# Designing a minibinder for a Mesorhizobium methyltransferase

The target is a SAM-dependent methyltransferase from Mesorhizobium.

Target sequence: MMTSDIGPETGPVLELGPGTGPFTRALLSRGVREEDLTLIESDPDFAALLMRRFPAARIFEMDAVGLRHLSLFPRPVAGAAISGLPFRLISPNKTPAILEGVFANLRPGGALYQFTLGRRCPFDQSLLDRLDLEVARVGHTFRNFPPATVYRVARIKTLGTYDWRFA

Starting binder: MSEQERKNVEFLLETLKDLKEALEKAKKNGYNKLDLYRVVTLYSQIIFFAALAGLEDVLEEIYEDPEYRKILDEAREIYREVIGDD

All structures and binding outcomes here are computed predictions, not measurements.

## Helix 2 and its neighbours

Y37, on the binder's helix 2, hydrogen-bonds to target E41 and rests against F46, P86 and L89. How does Y37H fare against the starting design? It is predicted to fare about equally. Histidine only grazes P86 and L89, so the tyrosine's contacts seem dispensable.

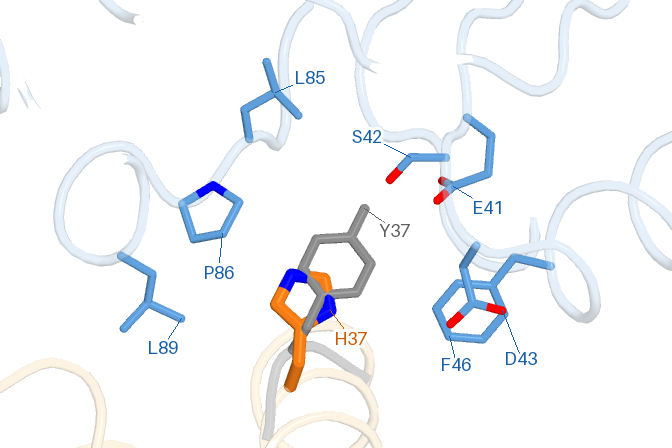
Y37H beside target E41, F46, P86 and L89, with the old side chain gray, the new one orange and target residues blue. These views use one predicted model apiece and draw its polar contacts as dashes; the text counts only contacts that most of the models share.

Binder Q4 hydrogen-bonds to target S29, while binder Y63 lies against target N144 and F145. Do Q4E and Y63R strengthen predicted binding? No, it stays about the same. E4 keeps the hydrogen bond and adds a salt bridge to target R25, and R63 touches the same partners as tyrosine. A new charge pair does not guarantee a gain.

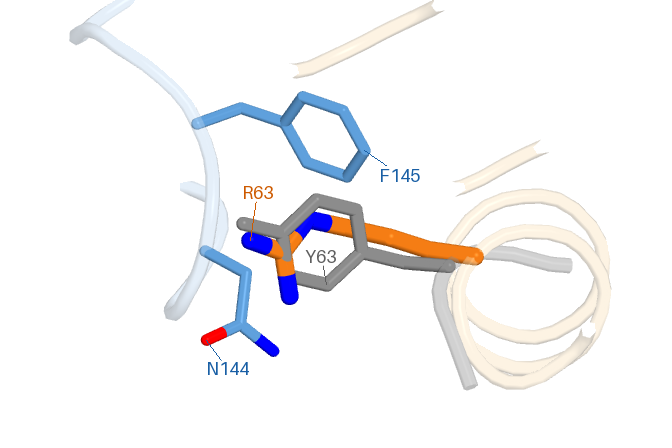
Y63R with target N144 and F145.

What is the net effect of pairing Q4E instead with L42I, where the binder's leucine contacts target T20 and F46? The model predicts a net gain, and both substitutions carry forward. I42 keeps those partners, E4 settles against target S29, and binder N8 now hydrogen-bonds to S29 too. Isoleucine's branched shape may fit better, but neither substitution is tested alone.

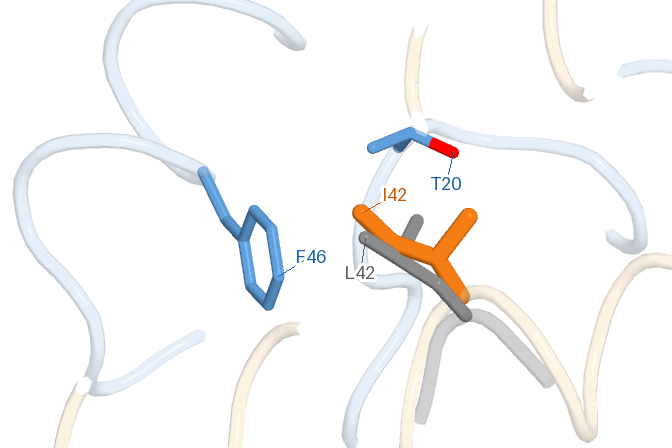
L42I with target T20 and F46.

Binder Y37 now touches only target P86, and I42 meets target T20 and F46. Is a variant with Y37F and I42M predicted to be tighter or looser than the best design so far? Neither. F37 adds contact with target L89, and M42 keeps both partners, suggesting some freedom of shape at these hydrophobic sites.

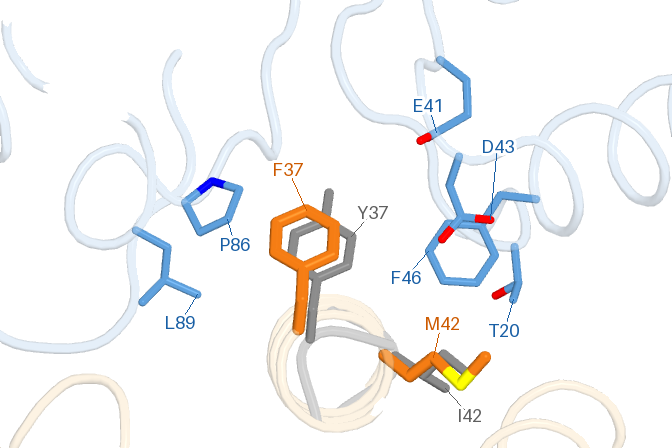
Y37F and I42M with target T20, F46, P86 and L89.

Binder F48 nestles among target F23, F115, T116, L117, A148 and T149. The binder's N8, L72 and V82 meet target S29, F145 and L89, respectively. How does predicted affinity change with N8D, F48Y, L72M and V82M? It holds steady. D8 forms a salt bridge with target R30, Y48 loses A148 and T149, M72 keeps F145, and M82 hardly reaches L89. Gains and losses may cancel.

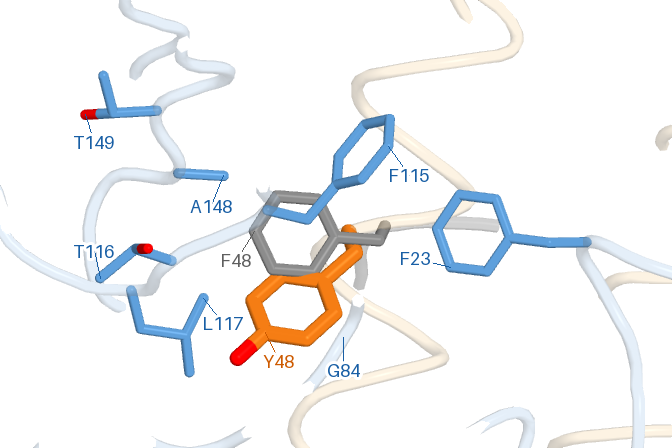
F48Y with target F23, F115, T116, L117, A148 and T149.

Binder R38 forms salt bridges with target D43 and D45, and binder Q45 hydrogen-bonds to the backbone of target G17 and P18. Binder N8 bonds to target S29, while D86 skims target G118 and P147. Should N8H, R38D, Q45S and D86N together be expected to weaken binding? Yes, and they are dropped. The salt bridges and those hydrogen bonds vanish, D38 turns to target T20, and N86 has no lasting partner. Placing an acid near two target aspartates is a plausible cause, though four simultaneous changes leave that uncertain.

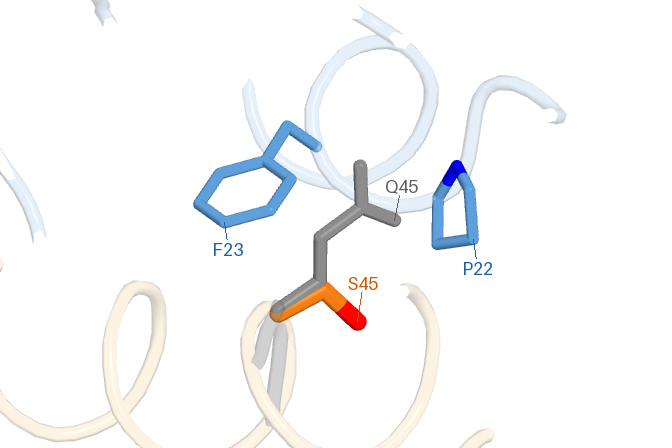
Q45S with target P22 and F23, the old binder laid onto the new pose.

## The target's strands and aromatic loop

Binder Y43, on helix 2, lies against target L117 and P146. How does Y43L fare against the best design so far? It is predicted to fare worse and is set aside. Leucine makes no consistent target contact, and binder R76 also loses P146. Being hydrophobic is apparently not enough here: the site seems to need the ring's reach and flat face.

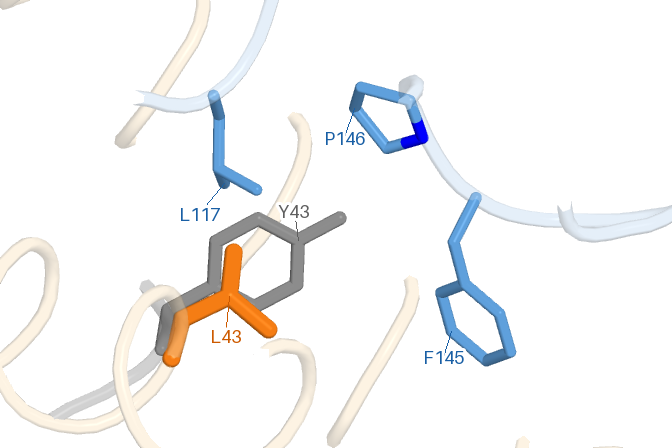
Y43L with target L117, F145 and P146.

Further along that helix, binder A51 touches target M2 and H140. Does A51F strengthen predicted binding? No, it remains about the same. The ring spreads across target G139, H140, A148 and V150, but binder E56 loses its hydrogen bond to H140 and binder A50 loses target F142. Those losses may offset the added surface.

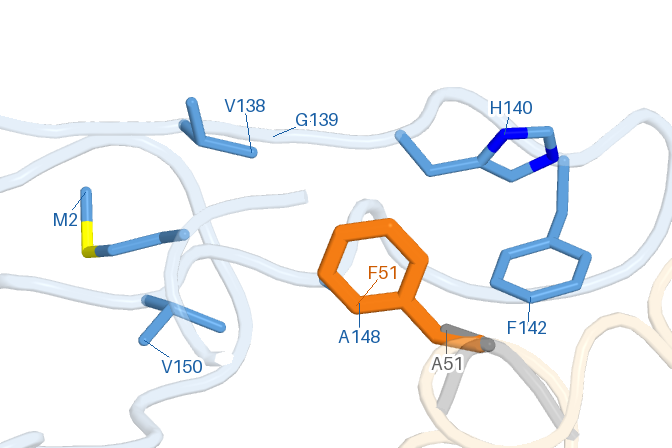
A51F with target M2, G139, H140, A148 and V150.

Binder F11 covers target G21, P22, R25 and F54, while binder I47 meets target L117, F142 and F145. What is the net effect of F11M and I47V? None is predicted. M11 retains only P22 and R25, but V47 keeps all three partners, which may explain why a smaller branched side chain is tolerated.

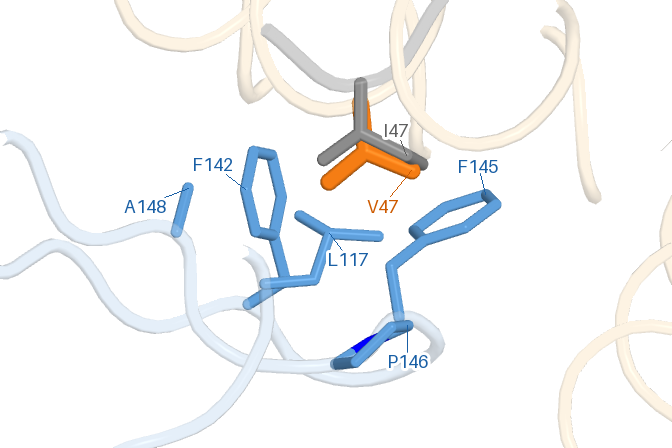
I47V with target L117, F142 and F145.

## Polar edges of helices 1 and 3

Binder E14, on helix 1, leans on target R53 and forms a salt bridge with it. Is the E14L variant predicted to be tighter or looser? Tighter, and it becomes the best design so far. L14 still lies against R53, without the salt bridge. Arginine has a long hydrocarbon stem, and covering it with leucine may be worth more than a charge pair that competes with water.

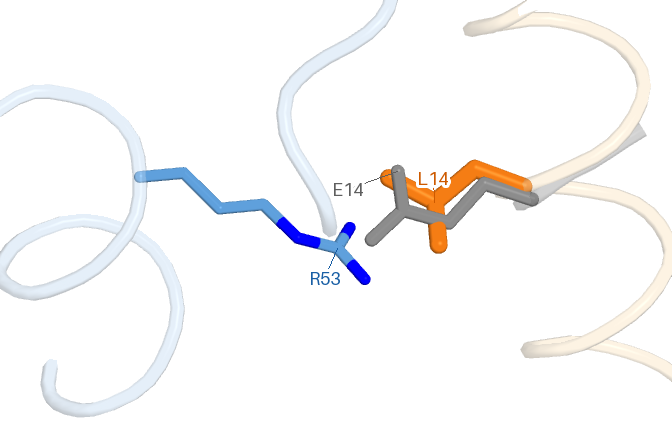
E14L with target R53.

On the binder's helix 3, E56 hydrogen-bonds to target H140 and touches F142. How does predicted affinity respond to E56Q? It holds steady. Glutamine keeps F142 but loses the hydrogen bond, so neither that bond nor the charge appears essential.

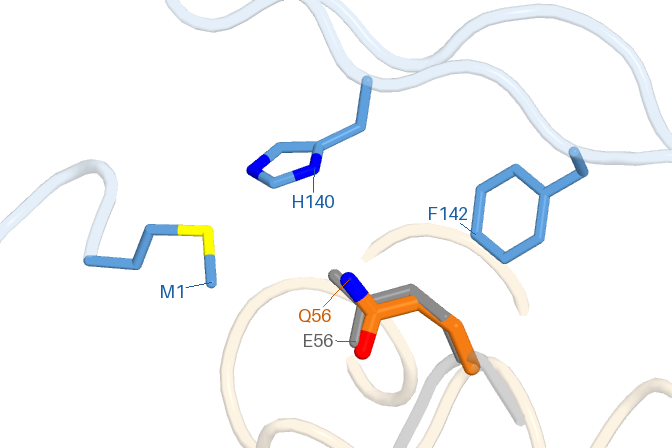
E56Q with target H140 and F142.

Binder F11 now contacts target G21, P22, R25, R53 and F54, and binder F49 contacts target P22, R25 and A26. Should F11A with F49E be expected to bind worse? No, about the same. A11 keeps just a backbone hydrogen bond to target R25, while E49 touches P22 and forms a salt bridge with that arginine. These polar contacts may compensate for the two missing rings.

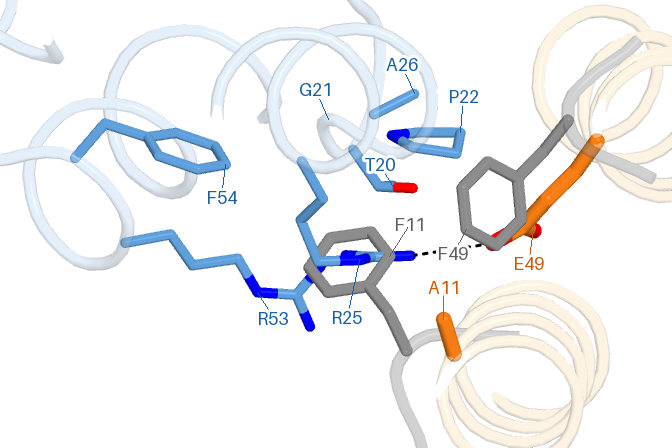
F11A and F49E with target G21, P22, R25, A26, R53 and F54.

Binder E4 pairs with target R25 and touches S29, and F11 still covers its patch around target P22. How does a variant with E4H and F11Y fare? About equally, the model predicts. H4 gives up the salt bridge, while Y11 keeps the patch and adds hydrogen bonds to target R53 and the T20 backbone. The two effects may balance, or both may be small.

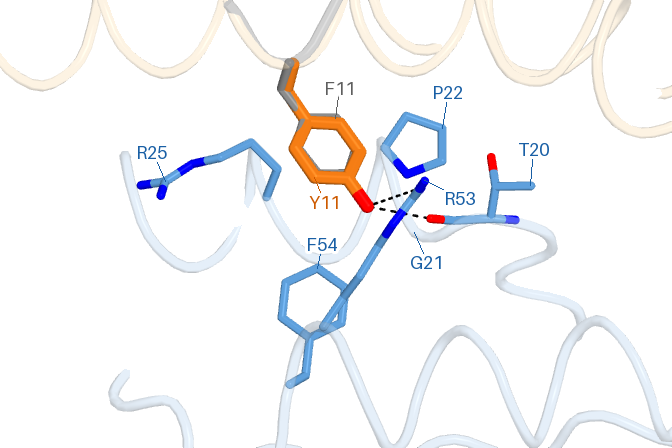
F11Y with target T20, G21, P22, R25, R53 and F54.

## The centre of the interface and its rim

Binder A51 now touches only target H140. Does A51F strengthen predicted binding with L14 in place? No, it again stays about the same. F51 reaches target M1, V138, G139, H140, A148 and V150, but once more binder A50 loses target F142 and binder E56 loses its hydrogen bond. The same trade may be at work.

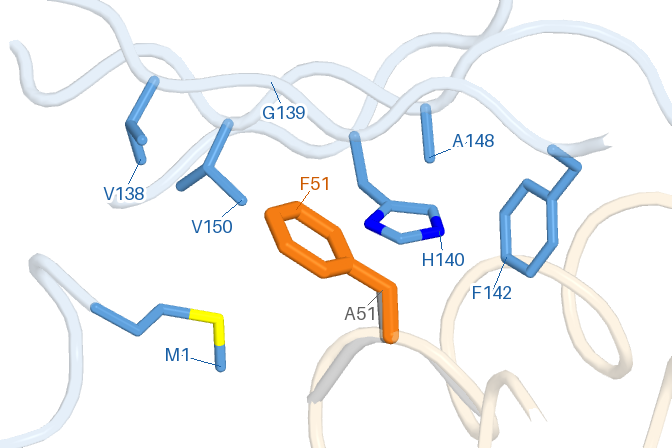
A51F with target M1, V138, G139, H140, A148 and V150.

Binder L36, on helix 2, has no lasting contact with the target. What is the net effect of L36K? No net effect is predicted. Lysine finds no partner either, as expected for a position outside the interface.

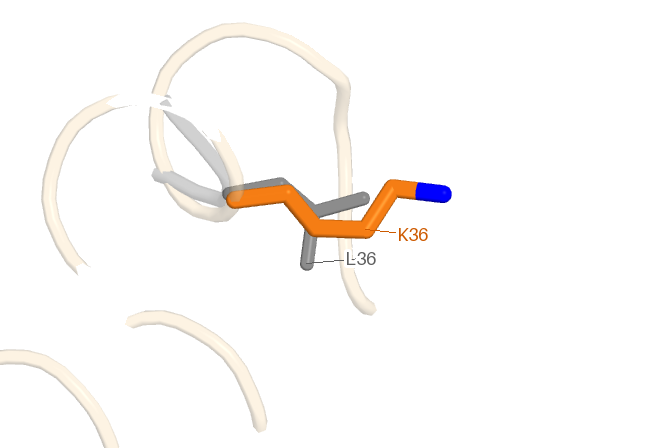
L36K, with no target residue close enough to draw.

Binder K7, on helix 1, rests against target R25. Does K7M give a tighter or looser binder in the model? Neither. Methionine only brushes the arginine, so removing a positive charge beside it seems to achieve little.

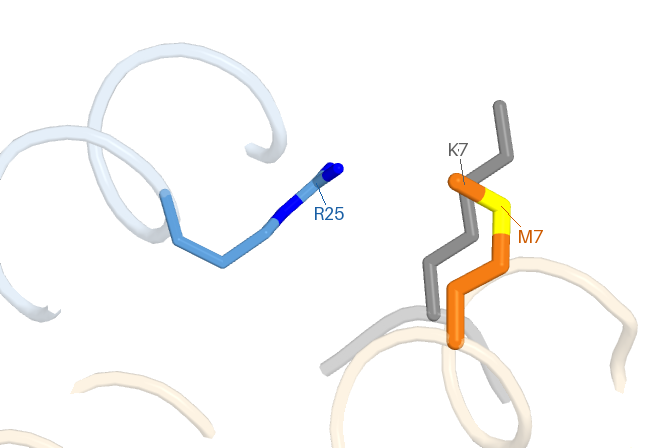
K7M with target R25.

Binder K25 forms a salt bridge with target D45. On helix 2, binder Q45 touches target P22 and bonds to the G17 and P18 backbone, F48 contacts target F23, A148 and residues F115 to L117, and A51 touches target H140. How does predicted affinity change with K25R, Q45L, F48G and A51F? It rises, and all four carry forward. Binder R25 keeps the salt bridge, and L45 trades hydrogen bonds for hydrophobic contact with target P22 and F23. G48 scarcely touches the target, while F51 spans target M1, V138 to H140, A148 and V150. Since A51F alone is neutral twice, removing the ring at 48 may let the one at 51 settle better. Leucine may also contribute, and the trial cannot separate these effects.

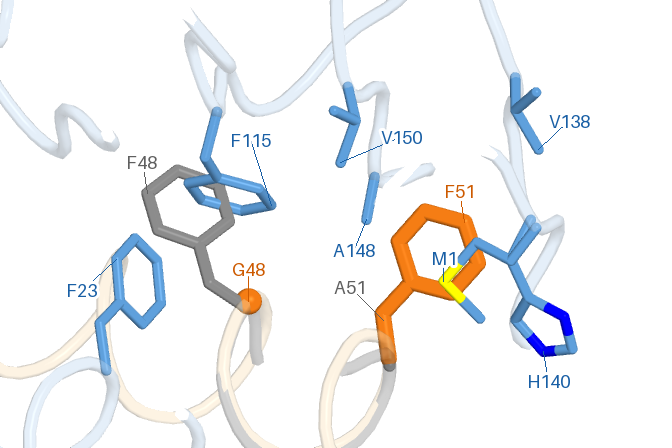
A51F and F48G with target M1, F23, F115, V138, H140, A148 and V150.

Binder L14 still lies against target R53. Should L14T be expected to bind worse than the best design so far? No, about the same, and leucine stays. Threonine only grazes R53, which weakens the idea that covering the arginine explains the earlier gain. Removing glutamate may matter more, though the contacts do not show why.

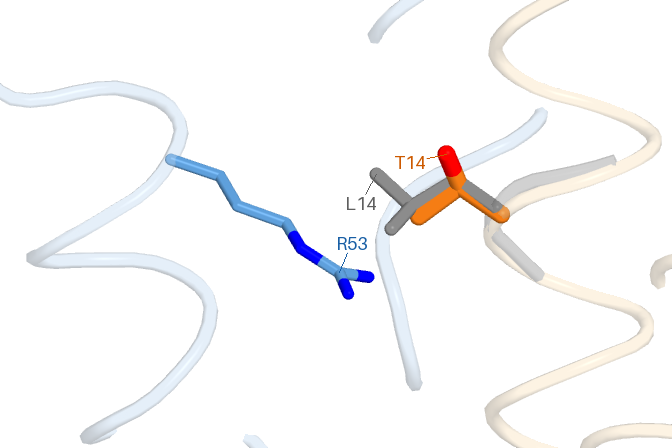
L14T with target R53.

## What this target wants

The best design overall carries Q4E, E14L, K25R, L42I, Q45L, F48G and A51F. It is predicted to bind far better than the start, with a confidently modelled interface.

Final binder: MSEEERKNVEFLLLTLKDLKEALERAKKNGYNKLDLYRVVTIYSLIIGFAFLAGLEDVLEEIYEDPEYRKILDEAREIYREVIGDD

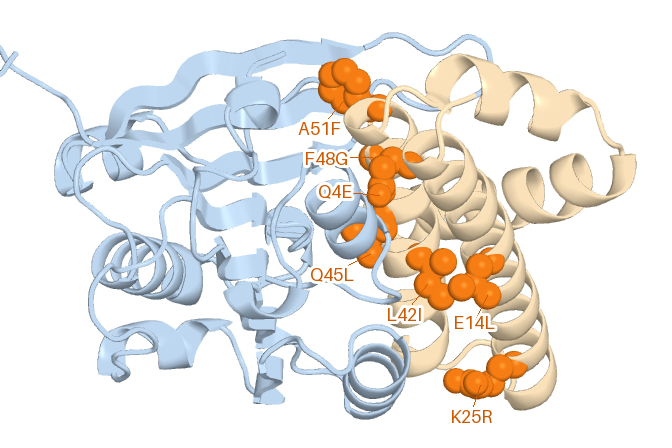
The final complex, with the target pale blue, the binder pale orange and side chains that differ from the start as orange spheres.

The predictions favor a largely hydrophobic helix 2 on the binder. It offers I42 to target T20 and F46, an aromatic Y43 to L117 and P146, and a branched residue at 47 to L117, F142 and F145. Binder L45 against target P22 and F23, glycine at 48 and phenylalanine at 51 are favored as a set, in a design that also carries K25R. Helices 3 and 4 enclose target F145 and hydrogen-bond to its loop through binder E60 and R76, both untested.

At the rim, the predictions favor an uncharged binder residue 14 beside target R53, and the best design keeps positive residues at 25 and 38 facing target D45. Binder positions 7, 11, 36, 37 and 56 appear tolerant. Avoid shortening binder Y43 to leucine and, less certainly, making position 38 acidic. Extra salt bridges or a bigger ring do not by themselves promise tighter predicted binding.